# Substitutions in a minibinder against a Rhodococcus DUF6968 protein

The target was a DUF6968 domain-containing protein from Rhodococcus.

Target sequence: MDELPTFIADDIVMARTFDSPNGQVVLEVNTPRPFDAAAPEGDYCCTFRISGNMDAPYDGFGGGVDAVQALLLALAMAHEELRQTSPELTFLGETNLGLPVLNIKPDNAIEAVVSFPAP

Starting binder: SDEEELEKHLKLLEKLIEKLEKEFEERLENFKKKNPNATEEEIEKFVKGFARLMQLKILQFVWPYLERMARKQ

Predicted starting complex, target first:
């Protein structure tokens, strides 16, 4: 497959709604799948869409060696996008959005940290 | 083959970079429209923020490939 993966509107496997003073923002995530359907042993992608109180929807993706890594990296990329474009968003009243946050460690390992707001 | 897999991955990376450059141009233009009185310092902060985002998106795309190739040694 020679094209970047695109969001699939009728394949929403999970979603989360965020609040801002001016309205809601929604993250929708597609089922992880191979980048190239003809090569199912290859890398996986996981596409997502951010929409709502914003000028236009944003479509992105994460990649990984399998479905699990692709999903985790897609959620991390969604976090980075939400922070960059909508820094005032909250989830359950907290600025912590409950998504994985990527840290690049000194030894070049990649760490993803998730914390959950208290009820 | 390894050469075919590398070429395919590089083509996708090129498209990702093109997408990110277009997003940068659009977001910078929109930032200036919404903030017509933005100082040079405010614009620089916006550019640095987006540059970090681009770096993370590129890294997450290339890291699985690099890790897989290193393990083939």
């Amino acid at each position: 497959m020679d094209e970047l993966p695109t969001f699939i509107a009728d394949d929403i496997v999970m979603a989360r709604t965020f609040d801002s003073p001016n309205g809601q923002v929604v993250l929708e995530v597609n089922t992880p799948r191979p980048f190239d359907a003809a090569a199912p042993e290859g890398d996986y992608c996981c596409t997502f869409r951010i929409s709502g109180n914003m000028d236009a929807p944003y479509d992105g993706f994460g990649g990984g060696v399998d479905a699990v890594q692709a999903l985790l990296l897609a959620l991390a990329m969604a976090h980075e996008e939400l922070r960059q474009t909508s820094p005032e968003l909250t989830f359950l009243g907290e600025t912590n959005l409950g998504l994985p946050v990527l840290n690049i460690k000194p030894d070049n390992a990649i760490e993803a940290v998730v914390s959950f707001p208290a009820p | 083959s390894d050469e075919e897999e590398l070429e395919k991955h590089l083509k996708l990376l090129e498209k990702l970079i093109e997408k990110l450059e277009k997003e940068f141009e659009e977001r910078l233009e929109n930032f200036k429209k919404k903030n017509p009185n933005a100082t040079e310092e405010e614009i620089e902060k916006f550019v640095k923020g987006f540059a970090r985002l681009m770096q993370l998106k590129i890294l997450q795309f290339v890291w699985p490939y690099l890790e897989r190739m290193a393990r083939k040694q």

All structures and binding effects described here were computed, and however plausible, they remain predictions.

## 1. Arg27Gln

Arg27, on the binder's first helix, formed a salt bridge with target Glu81. With Arg27Gln, the predicted interaction was essentially unaffected, so the starting design remained the baseline. Glutamine hydrogen-bonded to the same glutamate, suggesting that a neutral polar partner sufficed.

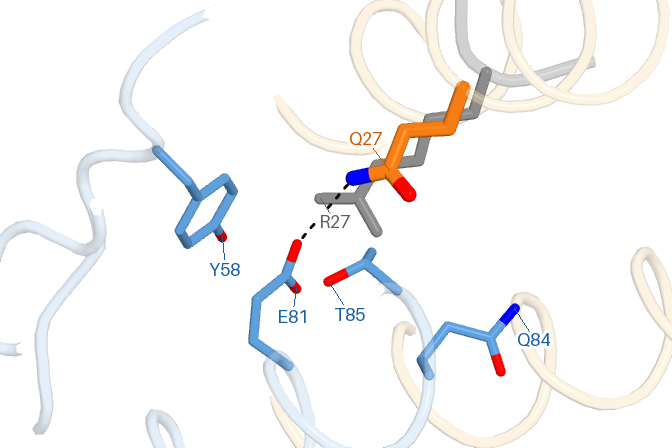
Arg27Gln near target Tyr58, Glu81, Gln84 and Thr85, with the old side chain gray, the new one orange and target residues blue. Here and below, any dashes link polar atoms that lie close in one sampled model; the discussion ignores those that don't recur across predictions.

## 2. Trp63Arg

On the second helix, Trp63 lay against target Asn108 and Ile110. The Trp63Arg mutant was predicted to associate more readily and became the baseline. Arginine only grazed those residues, so the contacts left the gain unexplained.

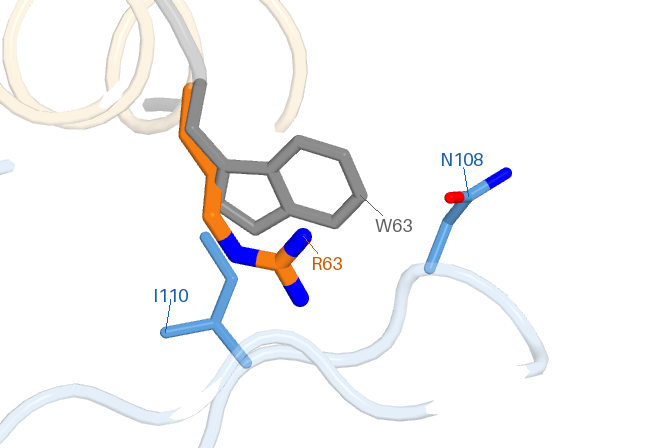
Trp63Arg beside target Asn108 and Ile110.

## 3. Phe50Ser

Phe50, also on the second helix, only brushed target Gln84. Predicted binding after Phe50Ser was stronger, and the substitution was kept. Serine hydrogen-bonded to Gln84, whose amide probably suited a hydroxyl better than a ring. Binder Arg63 also reached the backbone of target Asn108.

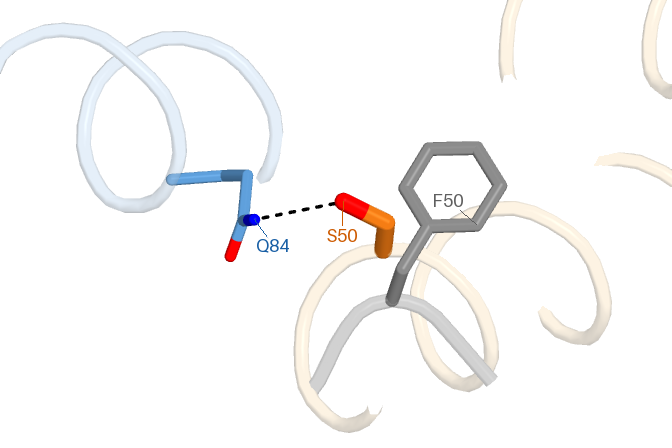
Phe50Ser beside target Gln84.

## 4. Lys15Ile, Phe46His and Arg63Met

Binder Lys15 hydrogen-bonded to the backbone of target Asp2 and touched Leu4, Phe46 grazed target Gln84, and Arg63 engaged target Asn108 and Ile110. With all three replaced, the binder was predicted to hold less firmly, and the baseline stood. Histidine still grazed Gln84, while isoleucine and methionine made nonpolar contacts but could not donate the former hydrogen bonds. Either loss may have mattered.

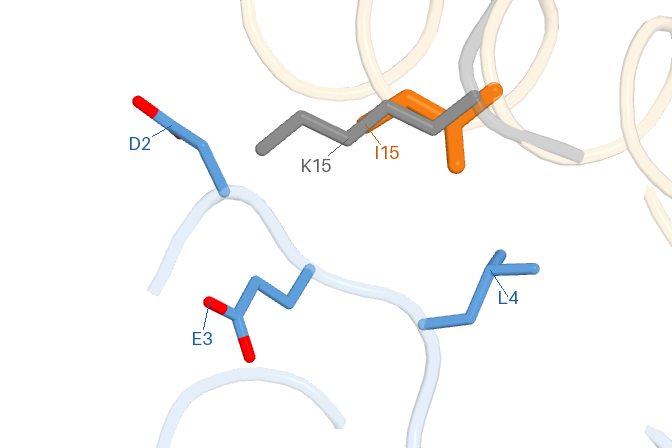
Lys15Ile beside target Asp2, Glu3 and Leu4.

## 5. Glu67Gln

Glu67, late in the second helix, rested on target Val65. Relative to the baseline, Glu67Gln was expected to bind better, and it was carried forward. Glutamine kept that contact and added a hydrogen bond to target Gln69. Removing a negative charge may also have helped against this acidic protein.

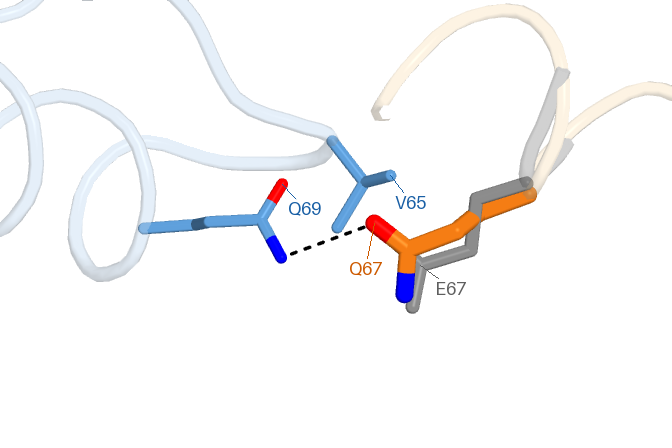
Glu67Gln with target Val65 and Gln69.

## 6. His9Phe

His9, early in the first helix, made a glancing contact with target Asp43. The modelled interaction of the His9Phe mutant kept roughly the strength of the baseline, which stayed in place. The phenyl ring found no lasting partner, consistent with a peripheral position.

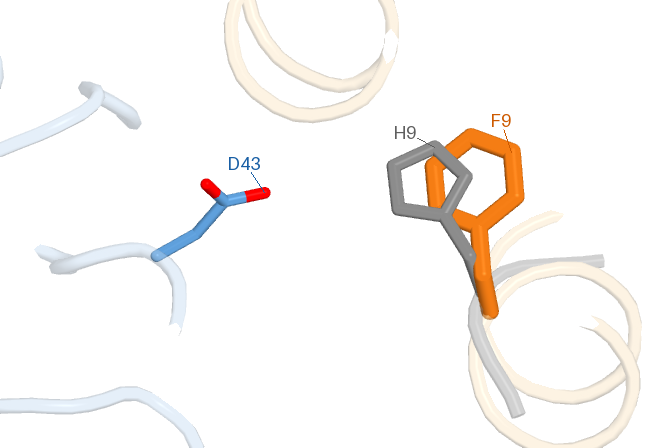
His9Phe near target Asp43.

## 7. Arg27Gln, Asn30Asp and Lys48Glu

Binder Arg27 touched target Tyr58 and paired with Glu81, Asn30 skimmed target Asp55, and Lys48 had no persistent partner. The predicted interaction benefited from the three substitutions, and all entered the baseline. Gln27 hydrogen-bonded to target Glu81 and touched Thr85, while binder Phe46 engaged target Gln84. However, Glu48 stayed unengaged and Asp30 sat near the like-charged target Asp55, which lost its salt bridge to binder Lys34. Since Arg27Gln alone had been neutral earlier, the source of the gain was unclear.

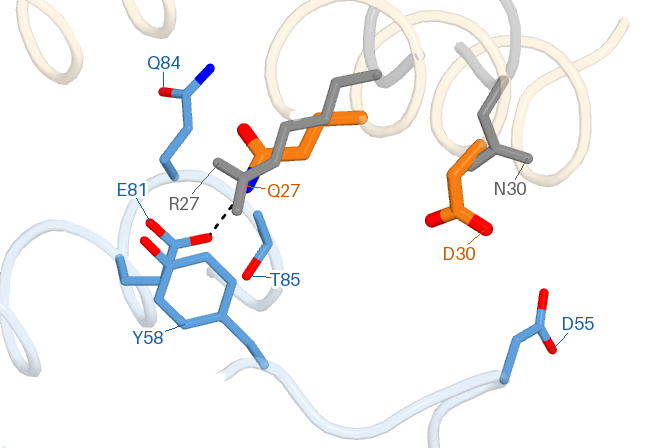
Arg27Gln and Asn30Asp with target Asp55, Tyr58, Glu81 and Thr85.

## 8. Lys19Tyr

Lys19, on the first helix, lay against target Leu4 and hydrogen-bonded to the backbone of target Asp59. The Lys19Tyr mutant was predicted to associate less readily and was dropped. Tyrosine kept the Leu4 contact but lost the hydrogen bond, which probably depended on lysine's flexible reach and terminal amine.

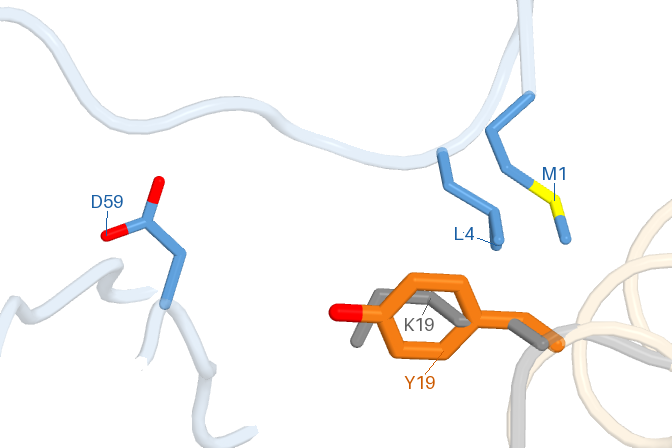
Lys19Tyr with target Met1, Leu4 and Asp59.

## 9. Leu12Ile, Gly49Ala and Arg52Lys

Binder Leu12 covered target Asp2, Glu3 and Leu4, Gly49 barely met target Gln84, and Arg52 formed a salt bridge with target Glu80. Computed binding after these substitutions was much weaker, and none was kept. Ile12 touched only Asp2, Ala49 added little, and Lys52 lost the salt bridge despite its charge. Side-chain shape and reach may have mattered, though no single substitution could be blamed.

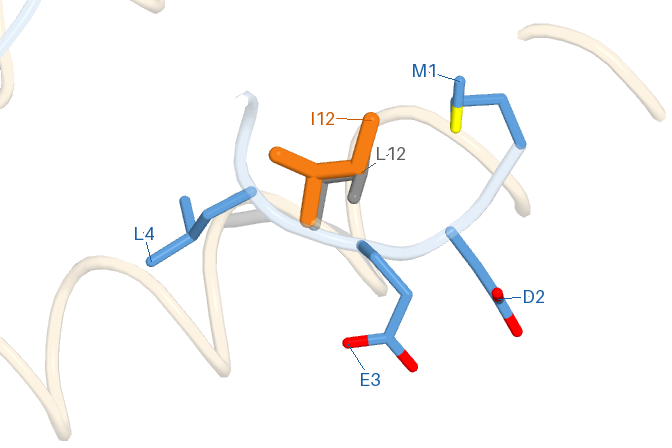
Leu12Ile against target Met1, Asp2, Glu3 and Leu4.

## 10. Lys11Arg

Lys11, on the first helix, had no stable contact with the target. With Lys11Arg, the binder was predicted to hold about as firmly, so the baseline kept lysine. Arginine formed a salt bridge with target Asp2, but an ion pair at a presumably mobile terminus may be worth little.

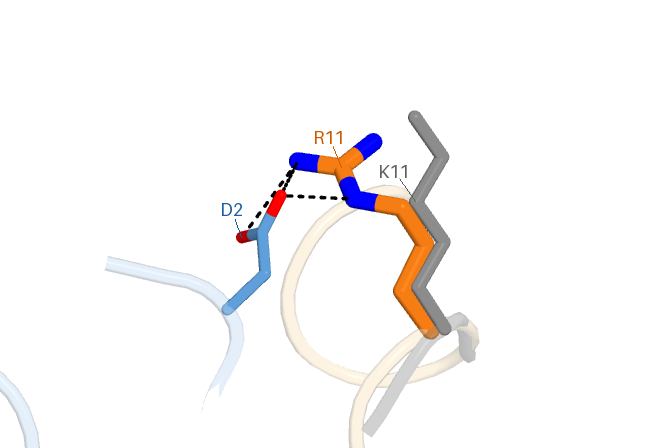
Lys11Arg with target Asp2.

## 11. Arg52Ala, Phe61Leu and Arg68Phe

Binder Arg52 and Arg68 paired with target Glu80 and Asp43, respectively, while binder Phe61 rested on target Phe35 and the target's own Phe61. The mutant was expected to bind far worse than the baseline and was discarded. Both salt bridges vanished, Leu61 traded target Phe35 for Leu4, and the binder shifted. Lost charge pairing and altered aromatic packing were both plausible causes.

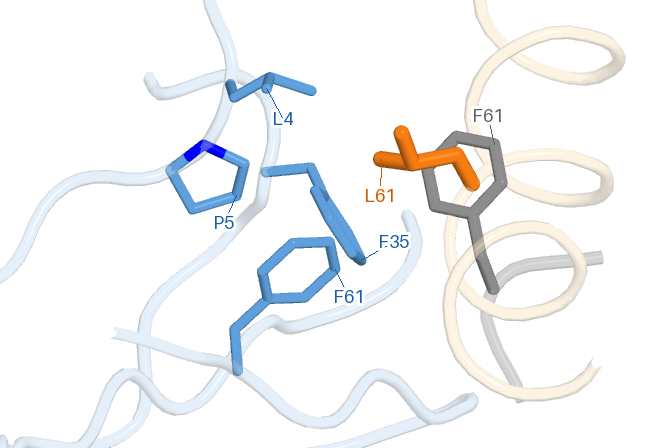
Phe61Leu among target Leu4, Pro5, Phe35 and Phe61.

## 12. His9Asn, Lys19Ile and Arg68Asn

Binder His9 grazed target Asp43, Lys19 engaged target Leu4 and Asp59, and Arg68 touched target Gly42 while pairing with Asp43. The modelled interaction lost a great deal of strength, leaving the baseline unchanged. Asn9 and Ile19 scarcely reached the target, and Asn68 had no steady partner. The lost hydrogen bond and salt bridge probably mattered more than peripheral position 9.

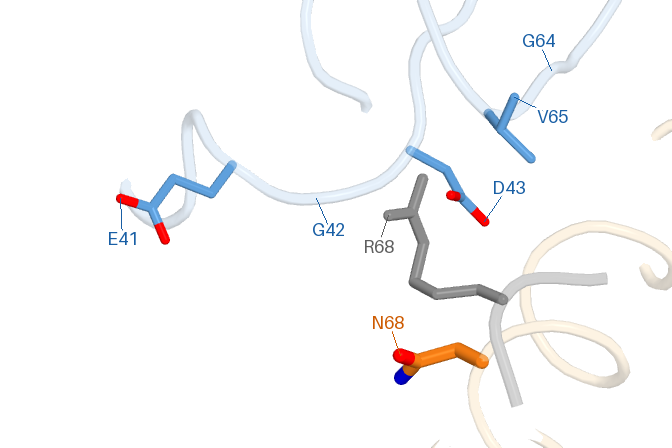
Arg68Asn near target Glu41, Gly42, Asp43 and Val65.

## 13. Gln60Pro, Arg63Asn and Pro64Asn

Binder Gln60 hydrogen-bonded to the backbone of target Phe61 and Gly63, Arg63 bonded to that of target Asn108, and Pro64 lay on target Gly64 and Val65. The predicted interaction suffered badly, and the mutant was set aside. Asn64 reached target Gln69, but those backbone bonds were gone. Pro60, now against target Leu73 and Ile110, may also have distorted the helix, since proline lacks a backbone NH.

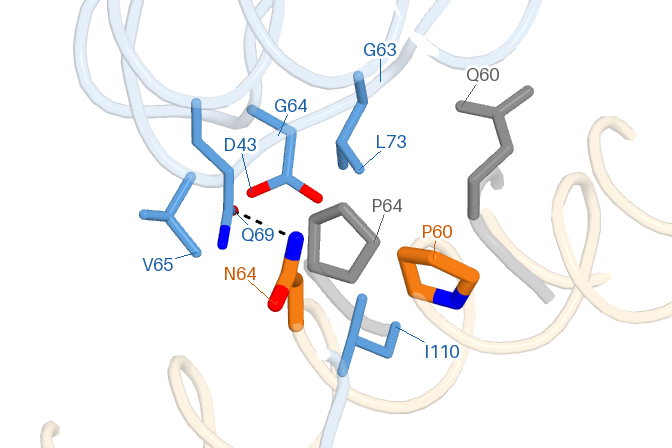
Pro64Asn and Gln60Pro with target Gly63, Val65, Gln69, Leu73 and Ile110.

## 14. Gly49Asp

Gly49, on the second helix, was only just in contact with target Gln84. The Gly49Asp mutant was predicted to associate less readily and was not retained. Its contacts were unchanged and offered no explanation, though an added carboxylate might have been unwelcome near the target's acidic helix.

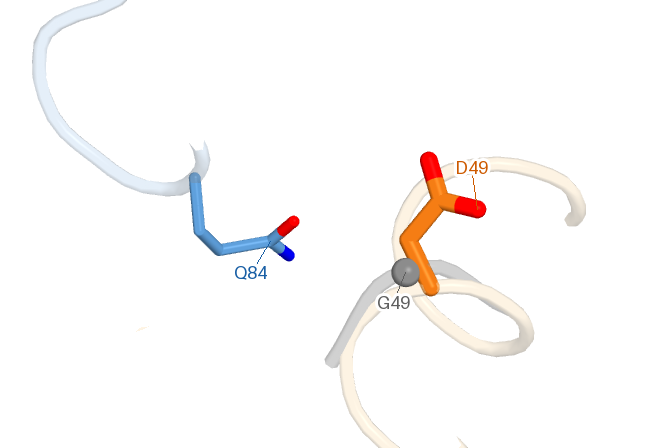
Gly49Asp beside target Gln84.

## 15. Leu16Ala, Tyr65Asp and Arg68Lys

Binder Leu16 packed against target Leu4 and Phe61, while Tyr65's backbone and Arg68's side chain both engaged target Asp43. Predicted binding after these substitutions was far weaker, and the baseline stood. The mutant could not be placed reliably, so its contacts were unknown. Trimming a hydrophobic side chain and putting an acid near Asp43 could each have contributed.

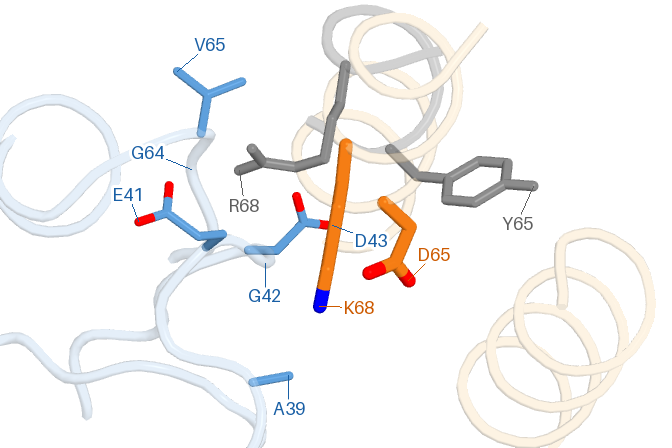
Arg68Lys and Tyr65Asp laid onto the baseline's pose, near target Glu41, Gly42, Asp43 and Val65.

## 16. Lys8Glu, Leu16Trp and Arg68Thr

Binder Lys8 brushed target Asp36, Leu16 sat against target Leu4 and Phe61, and Arg68 paired with target Asp43. With these replaced, the modelled binder held much less firmly, and the mutant was dropped. The pose moved, Trp16 kept only Leu4, and neither Glu8 nor Thr68 found a partner. Tryptophan may have been too bulky, although the lost salt bridge could equally have been responsible.

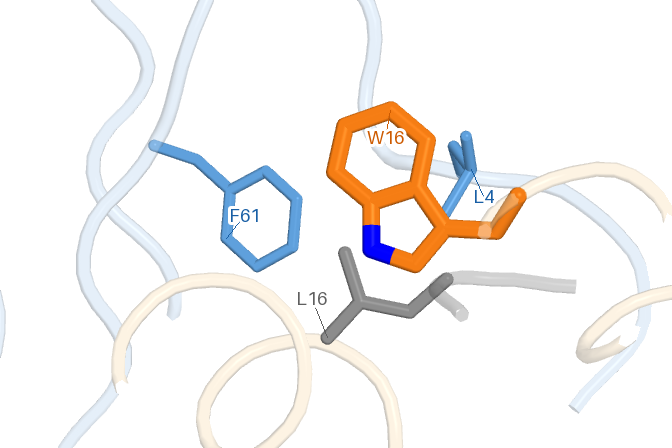
Leu16Trp with target Leu4 and Phe61.

## 17. Leu66Asn

Leu66, on the second helix, made no lasting contact with the target. Leu66Asn was expected to bind about as well as the baseline, which was retained. Asparagine was likewise unengaged, so the position probably contributed little to the interface.

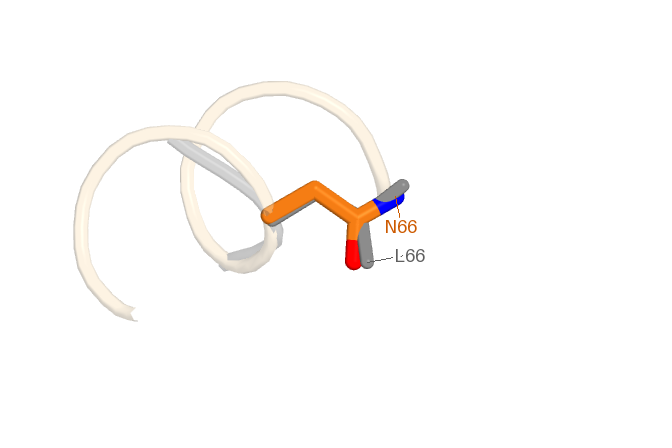
Leu66Asn, with no target residue close enough to be drawn.

## 18. Glu23Asp, Gln60Leu and Pro64Leu

Binder Glu23 hydrogen-bonded to target Tyr58, Gln60 bonded to the target backbone and touched Met77, and Pro64 lay on target Gly64 and Val65. The predicted interaction gained strength, and all three substitutions were kept. Asp23 and Leu60 gave up their hydrogen bonds but still touched Tyr58 and Met77, respectively. Leu64 spread across target Phe35, Asp43, Gly63, Gly64 and Val65, and binder Arg71 gained a salt bridge to Asp43. Broader packing and a helix relieved of proline were plausible reasons, but no substitution was tested alone.

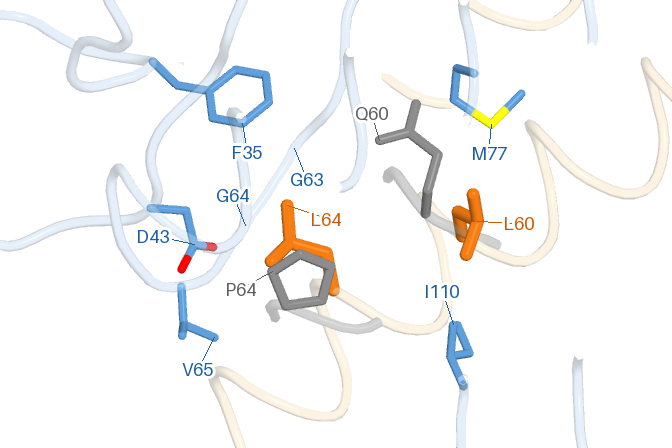
Pro64Leu and Gln60Leu with target Phe35, Asp43, Gly63, Gly64, Val65 and Met77.

## The final design and the target's preferences

Mutant 18 was the best overall, with a confidently modelled interface and far better predicted binding than the start. It carried Glu23Asp, Arg27Gln, Asn30Asp, Lys48Glu, Phe50Ser, Gln60Leu, Trp63Arg, Pro64Leu and Glu67Gln.

Final binder: SDEEELEKHLKLLEKLIEKLEKDFEEQLEDFKKKNPNATEEEIEKFVEGSARLMQLKILLFVRLYLQRMARKQ

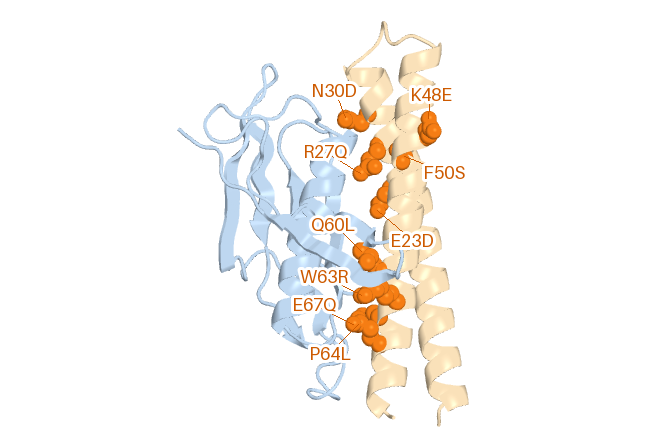
The final complex, with the target pale blue, the binder pale orange and side chains that differ from the start as orange spheres.

The predictions favored a hydrophobic center on the binder: Leu16 and Phe61 against target Phe61, Leu53, Leu56 and Leu60 along the helix bearing target Met77, and Leu64 over target Gly63 to Val65. Leu12 covered the target's N-terminus. Support for these came from contacts and combined substitutions only.

Around that center, the predictions favored hydrogen-bond donors and positive charges. Single substitutions supported binder Lys19 at target Asp59, Ser50 at target Gln84, Arg63 near target Asn108 and neutral Gln67 beside target Val65. Binder Lys57 paired with target Glu81 in the final model, and Arg68 and Arg71 with target Asp43. Every mutant replacing Arg52 or Arg68 fared far worse, although each carried other changes and Arg52's salt bridge was absent from the final model.

The computed results argued against tyrosine at binder position 19, aspartate at 49 and, less directly, proline at 60 or resizing Leu16. Substitutions at peripheral positions 9, 11 and 66 made little difference on their own, even when one added a salt bridge.